Substitutions in a nanobody designed against a Clupeocephala PLC-beta PH domain-containing protein

Target sequence: MASAQPGVHALKLQPPSVSHTLRTGSNFIKWDEDLSTVTPVTLCVDPHGFYLYWTDQNKETELLELTLIKDVRTGRNTKTPKEAKLRELLDVGNLVGRLENRMVTVVTALDLVNINQLNFIATQEDEAKLWCEALFSLSSNLLSHNLSRDQSLLKILMTLGL

Starting nanobody: QVQLVESGGGLVQAGGSLRLSCAASGFIENIVEMAWYRQAPGKEREWVAAIALRSNYRKYADSVKGRFTISRDNAKNTVYLQMNSLKPEDTAVYYCYVGLYREYWGQGTQVTVSA

Here is the predicted structure of the unmutated complex.
């Protein structure tokens, strides 16, 4: 029998660390393809690594549990707005290449049928690359190293300050 | 796991320059960003600069913009902080930092800027 992992180990675990850029946040434009809208947001990960969240100009915040993230994409594997008017608003010099390289697409899934995408457009390509790498690594770490029924308990304990 | 070793600190007159180095070793393949923080006596540790390791993304605290430059040498797994036009207010212990799975800090290197 290995050590008493779920109970005792969960109480001694430190939460995952979130890189400086992710926890301080970056400015993005959130694109809603269905509504054909773009919204300036500040995109952040909470310091304990439980949620991706974004806050609009009215201080209204939406959250996504990191455990729901199945993939993070940038570049050629992303959708981009097709409408010239919208692309001009997003200040792109190349309709295909440059906008797609600033895209950070977060793929979420509740099941194999309900697959959703959140599209965040960075101010520069290098920023998108960092966010994509960091979010994918963080979400993969939660899935591979810390996933068990006891991860829900750890999250509750961290939230309650116990 | 990951070890971070800073070097290059010292005593310098105001207006002078120093170059700090942070060498990373151990299990480093998954590091995506490295940062510098500093802590003056009696104050909280504050962020100074950050650099992405696989792109040209760099970020600076307002207090150091235009004076400090962060750079890297991936062949040596080393990040640098070039500090120019140093002020007495820059006096602090400077720490290298990696935060992806857990926090990794170096031992720190002292920078002292005399008037």
């Amino acid at each position: 029998m290995a050590s008493a992992q779920p109970g005792v180990h969960a109480l001694k675990l430190q939460p995952p660390s979130v890189s400086h850029t992710l926890r301080t946040g970056s400015n993005f434009i959130k694109w809603d393809e269905d509504l054909s809208t773009v919204t300036p947001v500040t995109l952040c990960v909470d310091p304990h690594g439980f949620y991706l969240y974004w806050t609009d100009q009215n201080k209204e915040t939406e959250l996504l549990e990191l455990t729901l993230i199945k993939d993070v994409r940038t570049g050629r594997n992303t959708k981009t707005p097709k409408e010239a008017k919208l692309r001009e608003l997003l200040d792109v010099g190349n309709l295909v290449g440059r906008l797609e390289n600033r895209m950070v697409t977060v793929v979420t899934a509740l099941d194999l049928v309900n697959i959703n995408q959140l599209n965040f457009i960075a101010t520069q390509e290098d920023e998108a690359k960092l966010w994509c790498e960091a979010l994918f690594s963080l979400s993969s770490n939660l899935l591979s190293h810390n996933l068990s029924r006891d991860q829900s308990l750890l999250k509750i304990l961290m939230t309650l300050g116990l | 796991q990951v070890q971070l070793v800073e070097s290059g600190g010292g005593l310098v007159q105001a207006g002078g320059s120093l170059r700090l180095s942070c060498a990373a070793s151990g299990f480093i393949e998954n590091i995506v960003e490295m940062a510098w923080y500093r802590q003056a006596p009696g104050k909280e540790r504050e962020w100074v600069a950050a650099i992405a390791l696989r792109s040209n993304y760099r970020k600076y605290a307002d207090s150091v913009k235009g004076r400090f430059t962060i750079s890297r040498d991936n062949a040596k797994n080393t990040v640098y902080l070039q500090m120019n036009s140093l002020k007495p207010e820059d006096t602090a212990v400077y720490y290298c930092y990696v935060g992806l799975y857990r926090e990794y800090w170096g031992q720190g290197t002292q920078v002292t800027v005399s008037a």

The starting nanobody covers two stretches of the target: S17 to T24, running from a loop into a helix, and the largely helical Q124 to N141, where L130 lies among charged side chains. Numbering is sequential along each chain rather than by an antibody scheme, and every substitution is in the nanobody. All structures and effects are computed predictions and may not reflect real binding. Each variant is built on and compared with the running best, initially the starting design.

(1) V32->A/S55->D/Y57->F. V32 in CDR1 rests against target L130, E133 and A134. In CDR2, S55 hydrogen-bonds to the backbone of target D126, while Y57 lies across target Q124, D126, E127 and L130 and hydrogen-bonds to E127. Predicted binding worsens sharply, and the variant is dropped. No reliable pose emerges. An aspartate beside target D126 could be repelled, but no substitution is isolated.

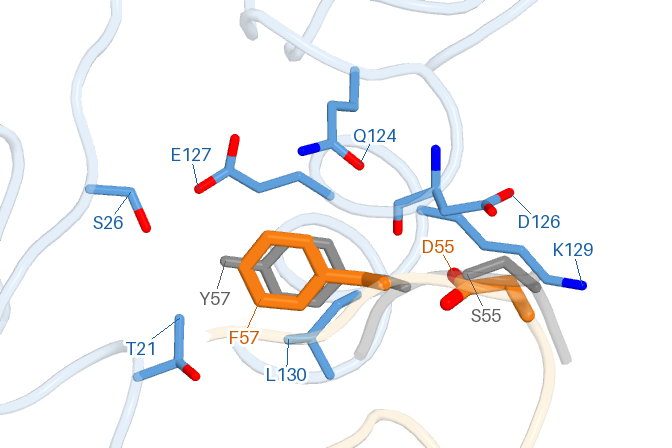
Y57->F and S55->D near target D126, E127 and L130, with old side chains gray, new ones orange and target residues blue. Dashes in these pictures mark polar contacts in a single prediction; a bond that most other predictions lack is treated as absent in the text.

(2) S55->N/N56->S. Both CDR2 residues hydrogen-bond to target D126, N56 through its own backbone. Modelled binding goes down, and the starting design stays. The placement is too uncertain to show contacts, though the swap may disturb the turn that meets target D126.

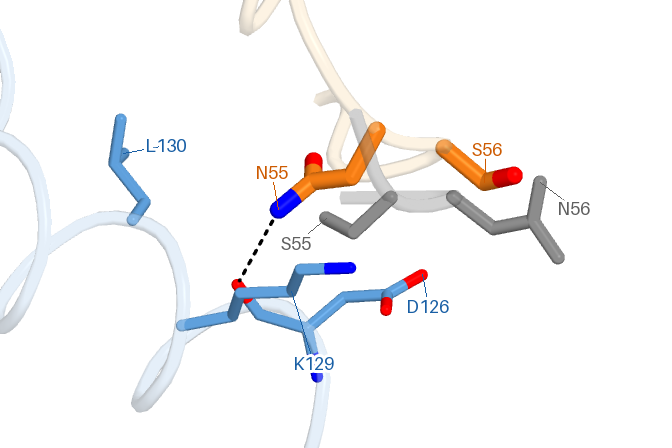
S55->N and N56->S near target D126, K129 and L130.

(3) V32->I. The valine touches target L130, E133 and A134. The predicted outcome is a wash, and valine is retained. Isoleucine meets target E133 and A134 but no longer L130, so the extra methylene seems merely tolerated here.

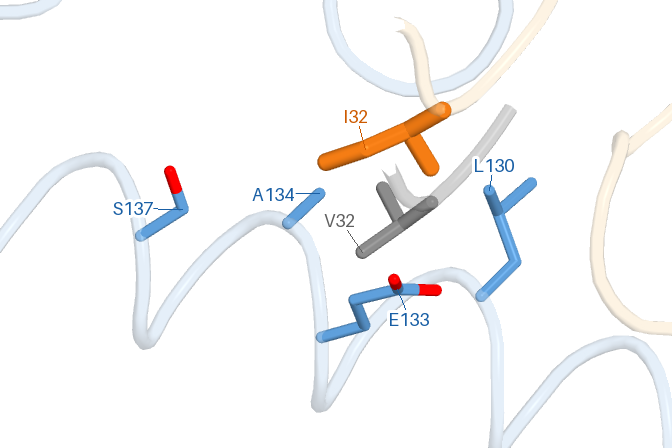
V32->I beside target L130, E133 and A134.

(4) E33->F/S55->I/N56->D. E33 in CDR1 hydrogen-bonds to target S19, T21 and the H20 backbone, while S55 and N56 hold target D126. The substitutions greatly weaken predicted binding and are discarded. The model finds no dependable arrangement, perhaps because phenylalanine and isoleucine side chains cannot replace those hydrogen bonds.

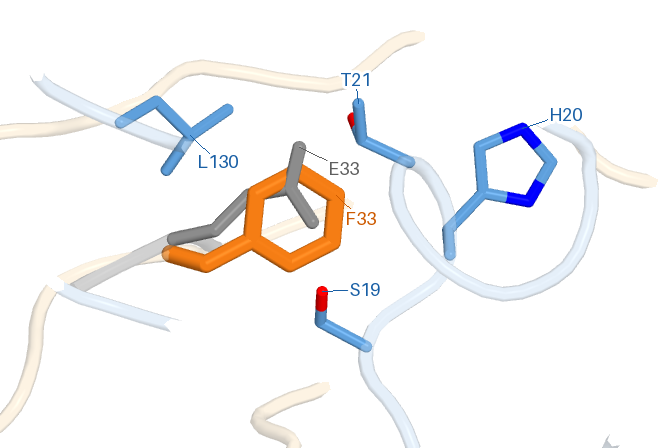
E33->F near target S19, H20 and T21, with the variant laid onto the earlier design's pose.

(5) E33->D/R54->Y/L100->F. E33 bonds to target S19 and T21, R54 in CDR2 forms a salt bridge with target E133, and L100 in CDR3 grazes target S17, A134, S137 and L138. Computed binding worsens greatly, so none is kept. The pose is again unresolved. Aspartate's shorter reach and the removal of arginine's charge are both plausible causes.

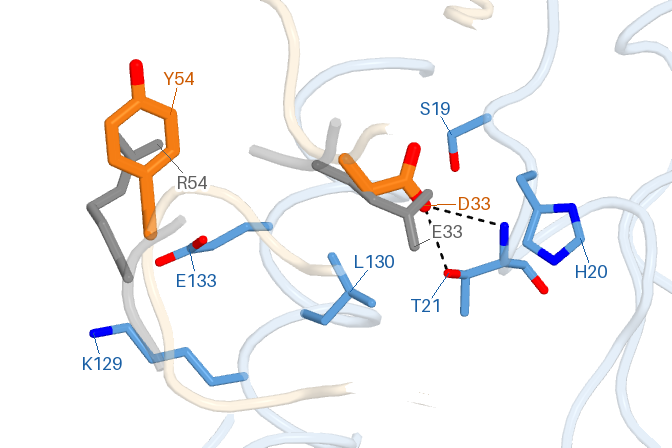
E33->D and R54->Y near target S19, T21, K129 and E133.

(6) Y97->K/E103->D. In CDR3, Y97 hydrogen-bonds to target S17, and E103 lightly contacts target S17 and R23. Predicted binding goes up, and this variant becomes the running best. D103 takes over the bond to target S17, which its shorter side chain may suit. K97 sits near the like-charged target R23, and framework Y37 loses its bond to target H20, so the contacts explain the gain only partly.

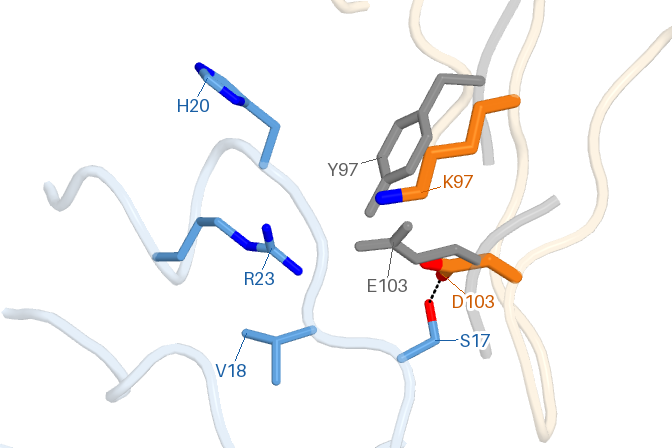
Y97->K and E103->D near target S17 and R23.

(7) V32->I. In the new background, valine still touches target L130, E133 and A134. The modelled outcome is a gain, and I32 is carried forward. Isoleucine itself contacts only target E133, but nanobody R54 now also leans on E133, and nanobody L100 on target A134 and L138. Given variant 3, the benefit appears to depend on context and may be indirect.

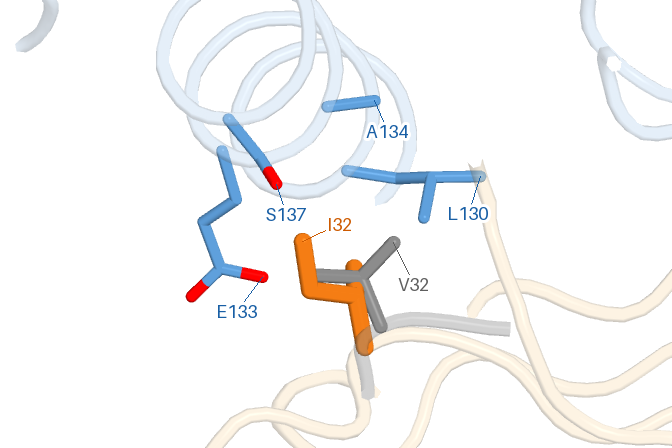
V32->I beside target L130, E133, A134 and S137.

(8) L53->M/Y57->F/Y101->D. L53 in CDR2 has no lasting target contact, and Y57 covers the patch around target L130 and bonds to E127. Y101 in CDR3 touches target P16, N141 and H145 and pairs with the S17 backbone. The substitutions strengthen predicted binding, and all three enter the running best. F57 keeps the ring contacts without the hydrogen bond, M53 stays uninvolved, and D101 only brushes target P15. The contacts offer no clear reason for the gain.

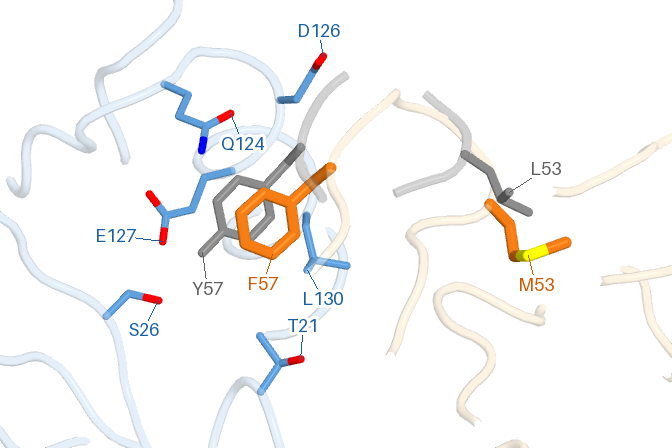
Y57->F and L53->M, with target Q124, D126, E127 and L130.

(9) D101->N/R102->F. These CDR3 residues skim target P15 and S17, respectively. Expected binding worsens, and the pair is set aside. N101 remains peripheral, while F102 settles against target Q14. Losing two charges at this edge may cost more than the ring contributes.

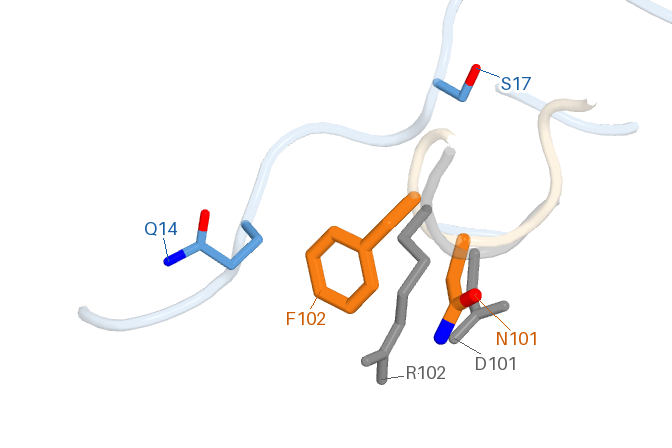
R102->F and D101->N near target Q14 and S17.

(10) K97->Y. The lysine lies close to target R23. Predicted binding goes down, so K97 stays. Tyrosine makes only glancing contact with target S17, V18 and R23. This isolated change favors lysine despite the like charges, a preference the contacts do not explain.

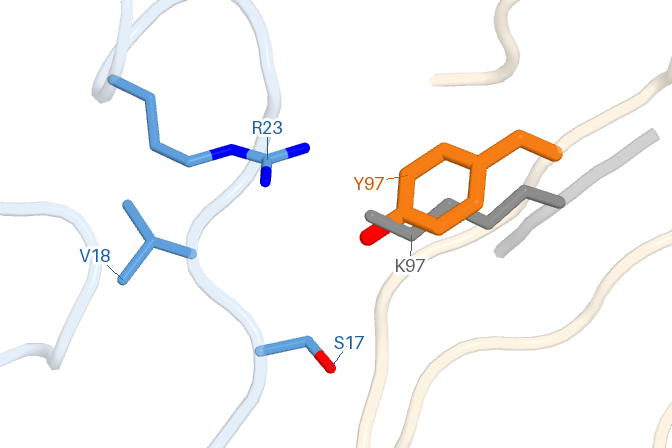
K97->Y near target S17, V18 and R23.

(11) F57->I/L100->E. F57 spans target Q124, D126, E127 and L130, and L100 grazes target S17 and N141. The computed outcome is a large loss, and neither is adopted. I57 misses target Q124, and E100 gains a backbone bond to target N141. Nanobody E33, S55 and K59 lose bonds to target S19, D126 and T24, respectively. A branched side chain may fit the patch less well than a flat ring, although E100 could also contribute.

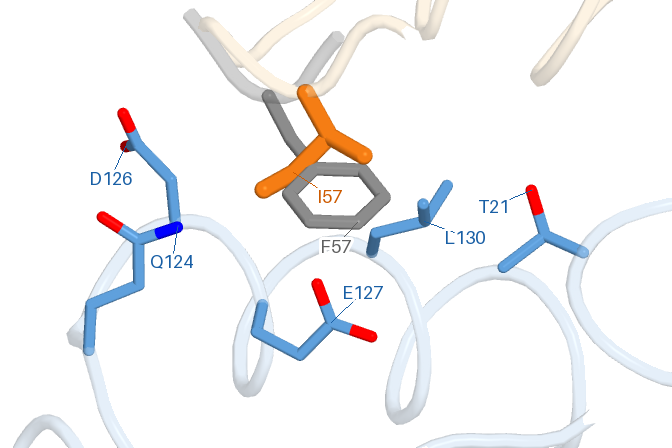
F57->I near target Q124, D126, E127 and L130.

(12) I28->T. This CDR1 residue makes no persistent target contact. The substitution leaves predicted binding about as it is, and I28 remains. Threonine is equally uninvolved, which probably accounts for the tolerance.

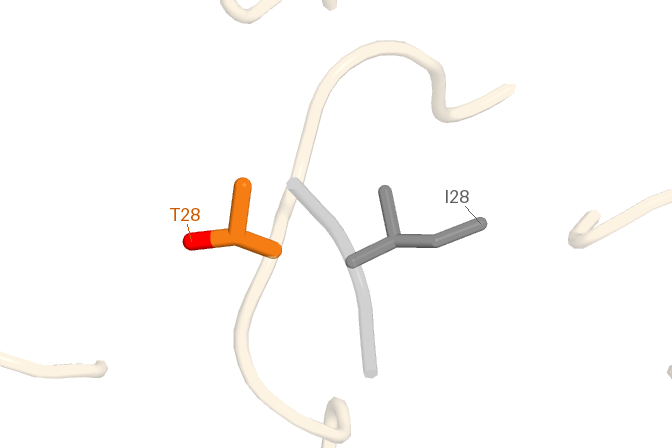
I28->T, with the old binder laid onto the new pose and no target residue close enough to draw.

(13) I28->T/N30->S/K97->Y. The two CDR1 residues have no steady target partners, while K97 neighbors target R23. Modelled binding worsens, and the running best is unchanged. T28 and S30 stay out of the interface, and Y97 only skims target S17, V18 and R23. Variant 10 suggests that the tyrosine suffices to explain the loss.

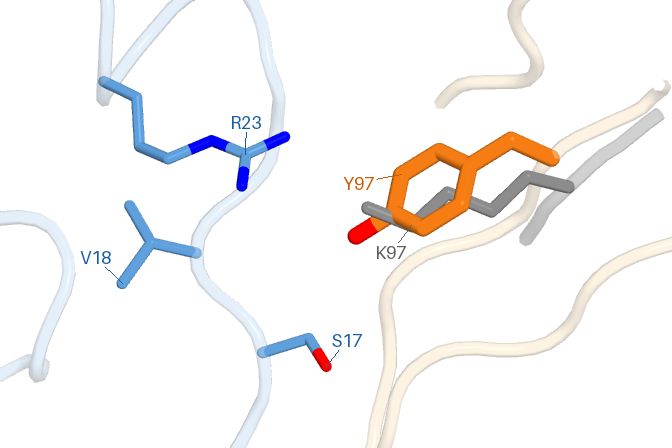
K97->Y beside target S17, V18 and R23.

(14) S55->I/G99->A/D103->G. S55 bonds to the target D126 backbone; in CDR3, G99 brushes target S17 and D103 bonds to it. Predicted binding goes down steeply, and the variant is rejected. I55 presses against target D126, K129 and L130, and A99 against target S17 and S19, but the hydrogen bonds from positions 55 and 103 disappear. Added bulk seems a poor exchange for these polar contacts.

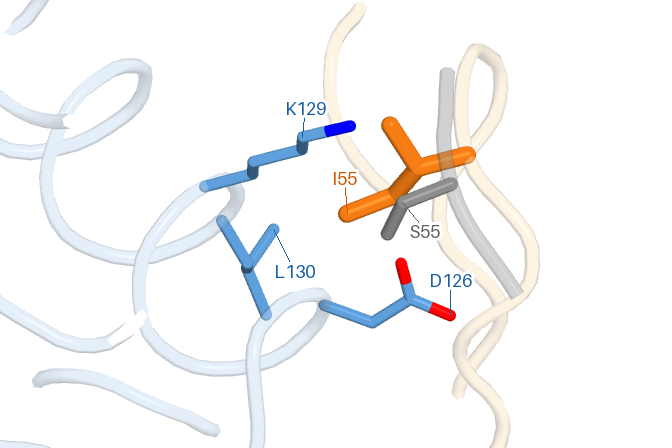
S55->I near target D126, K129 and L130.

(15) S55->L/F57->S/L100->F. S55 and F57 both contact target D126, F57 also covers L130, and L100 lies lightly against target S17 and N141. The expected outcome is a large loss, so nothing carries forward. The pose shifts: L55 meets target K129 and L130, S57 hardly reaches L130, and F100 makes a backbone bond to target N141. Nanobody N56 also releases target D126, suggesting that CDR2 has lost its seat.

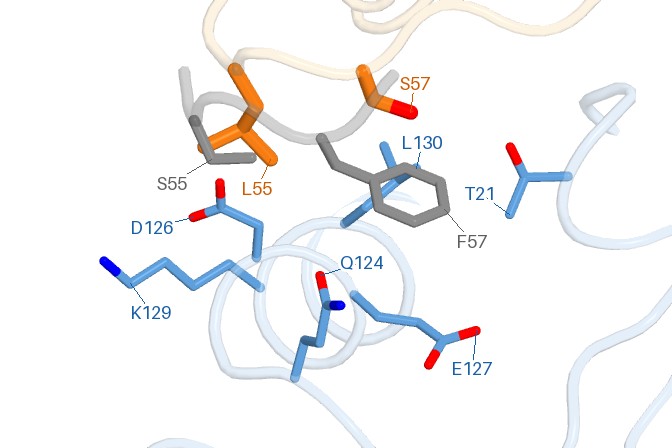
S55->L and F57->S near target D126, K129 and L130.

(16) R54->Y/F57->Y/K97->Y. R54 pairs with target E133, F57 covers the patch around target L130, and K97 is near target R23. The substitutions greatly weaken predicted binding and are not retained. Y54 keeps a backbone bond to target K129 but forfeits the salt bridge, Y57 preserves the ring contacts, and Y97 bonds to target R23. The lost charge pair may matter, but it is not tested alone.

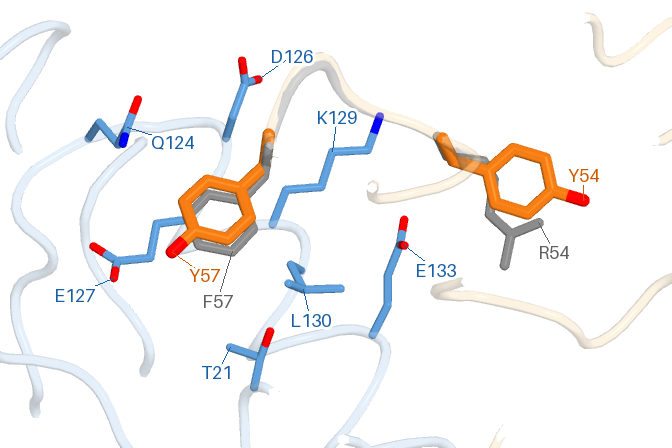
F57->Y and R54->Y near target E127, K129, L130 and E133.

(17) F57->Y/K97->Y. F57 lies across target Q124, D126, E127 and L130, and K97 adjoins target R23. Computed binding worsens greatly, and the running best stands. The tyrosines hydrogen-bond to target E127 and R23, respectively. The loss exceeds that of K97->Y alone, pointing to phenylalanine at 57 in this background, possibly because the hydroxyl's bond does not repay its removal from water. Variant 16 evidently did not need R54->Y for its large loss.

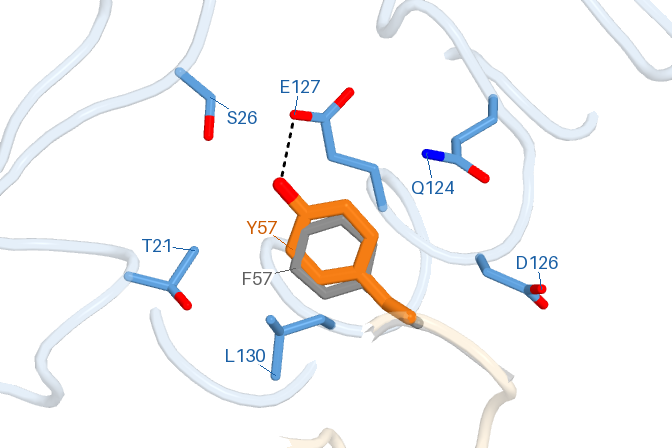
F57->Y near target Q124, D126, E127 and L130.

(18) R54->N/L100->S. R54 forms the salt bridge to target E133, and L100 grazes target S17 and N141. Predicted binding goes down, and both are discarded. N54 retains the backbone bond to target K129 and hydrogen-bonds to E133, while S100 only brushes target S17. A neutral amide may hold the glutamate less firmly than arginine, though the smaller residue at 100 could share responsibility.

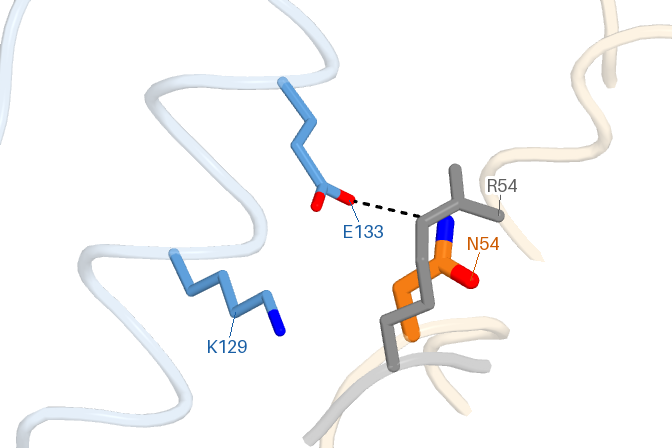
R54->N near target K129 and E133.

The best design overall is variant 8, carrying V32->I/L53->M/Y57->F/Y97->K/Y101->D/E103->D. It has a confidently modelled interface and is predicted to bind far better than the start.

Final nanobody: QVQLVESGGGLVQAGGSLRLSCAASGFIENIIEMAWYRQAPGKEREWVAAIAMRSNFRKYADSVKGRFTISRDNAKNTVYLQMNSLKPEDTAVYYCKVGLDRDYWGQGTQVTVSA

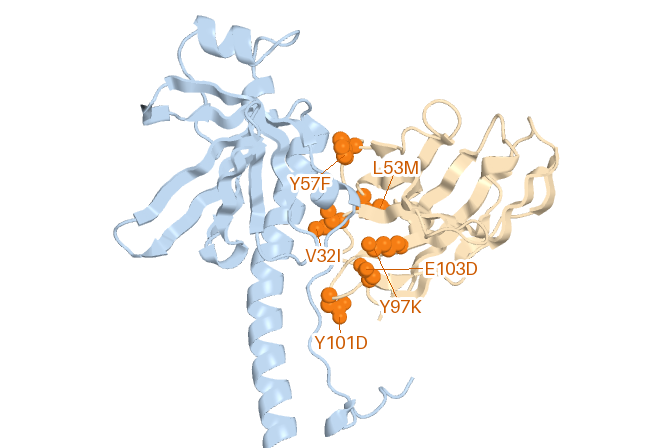
The whole final complex, with the target pale blue, the nanobody pale orange and side chains that differ from the start as orange spheres.

The predictions favor a CDR2 fitted to the target's D126 to E133 helix: arginine at 54 for target E133, small polar S55 and the N56 backbone for target D126, and A52 and a phenylalanine ring at 57 against target L130. Isoleucine at 32 suits the same helix once K97 and D103 are present. On the other stretch, the favored design offers glutamate at 33 to target S19 and T21, aspartate at 103 to target S17, tryptophan at 47 to target H20, and lysine at 59 to target T24 and G25. Positions 47, 52 and 59 were never varied.

The predictions disfavor returning to tyrosine at 97 or 57, even where it adds a hydrogen bond. They also argue against replacing E33, R54 or S55, or removing the ring at 57, although that evidence comes entirely from combined substitutions.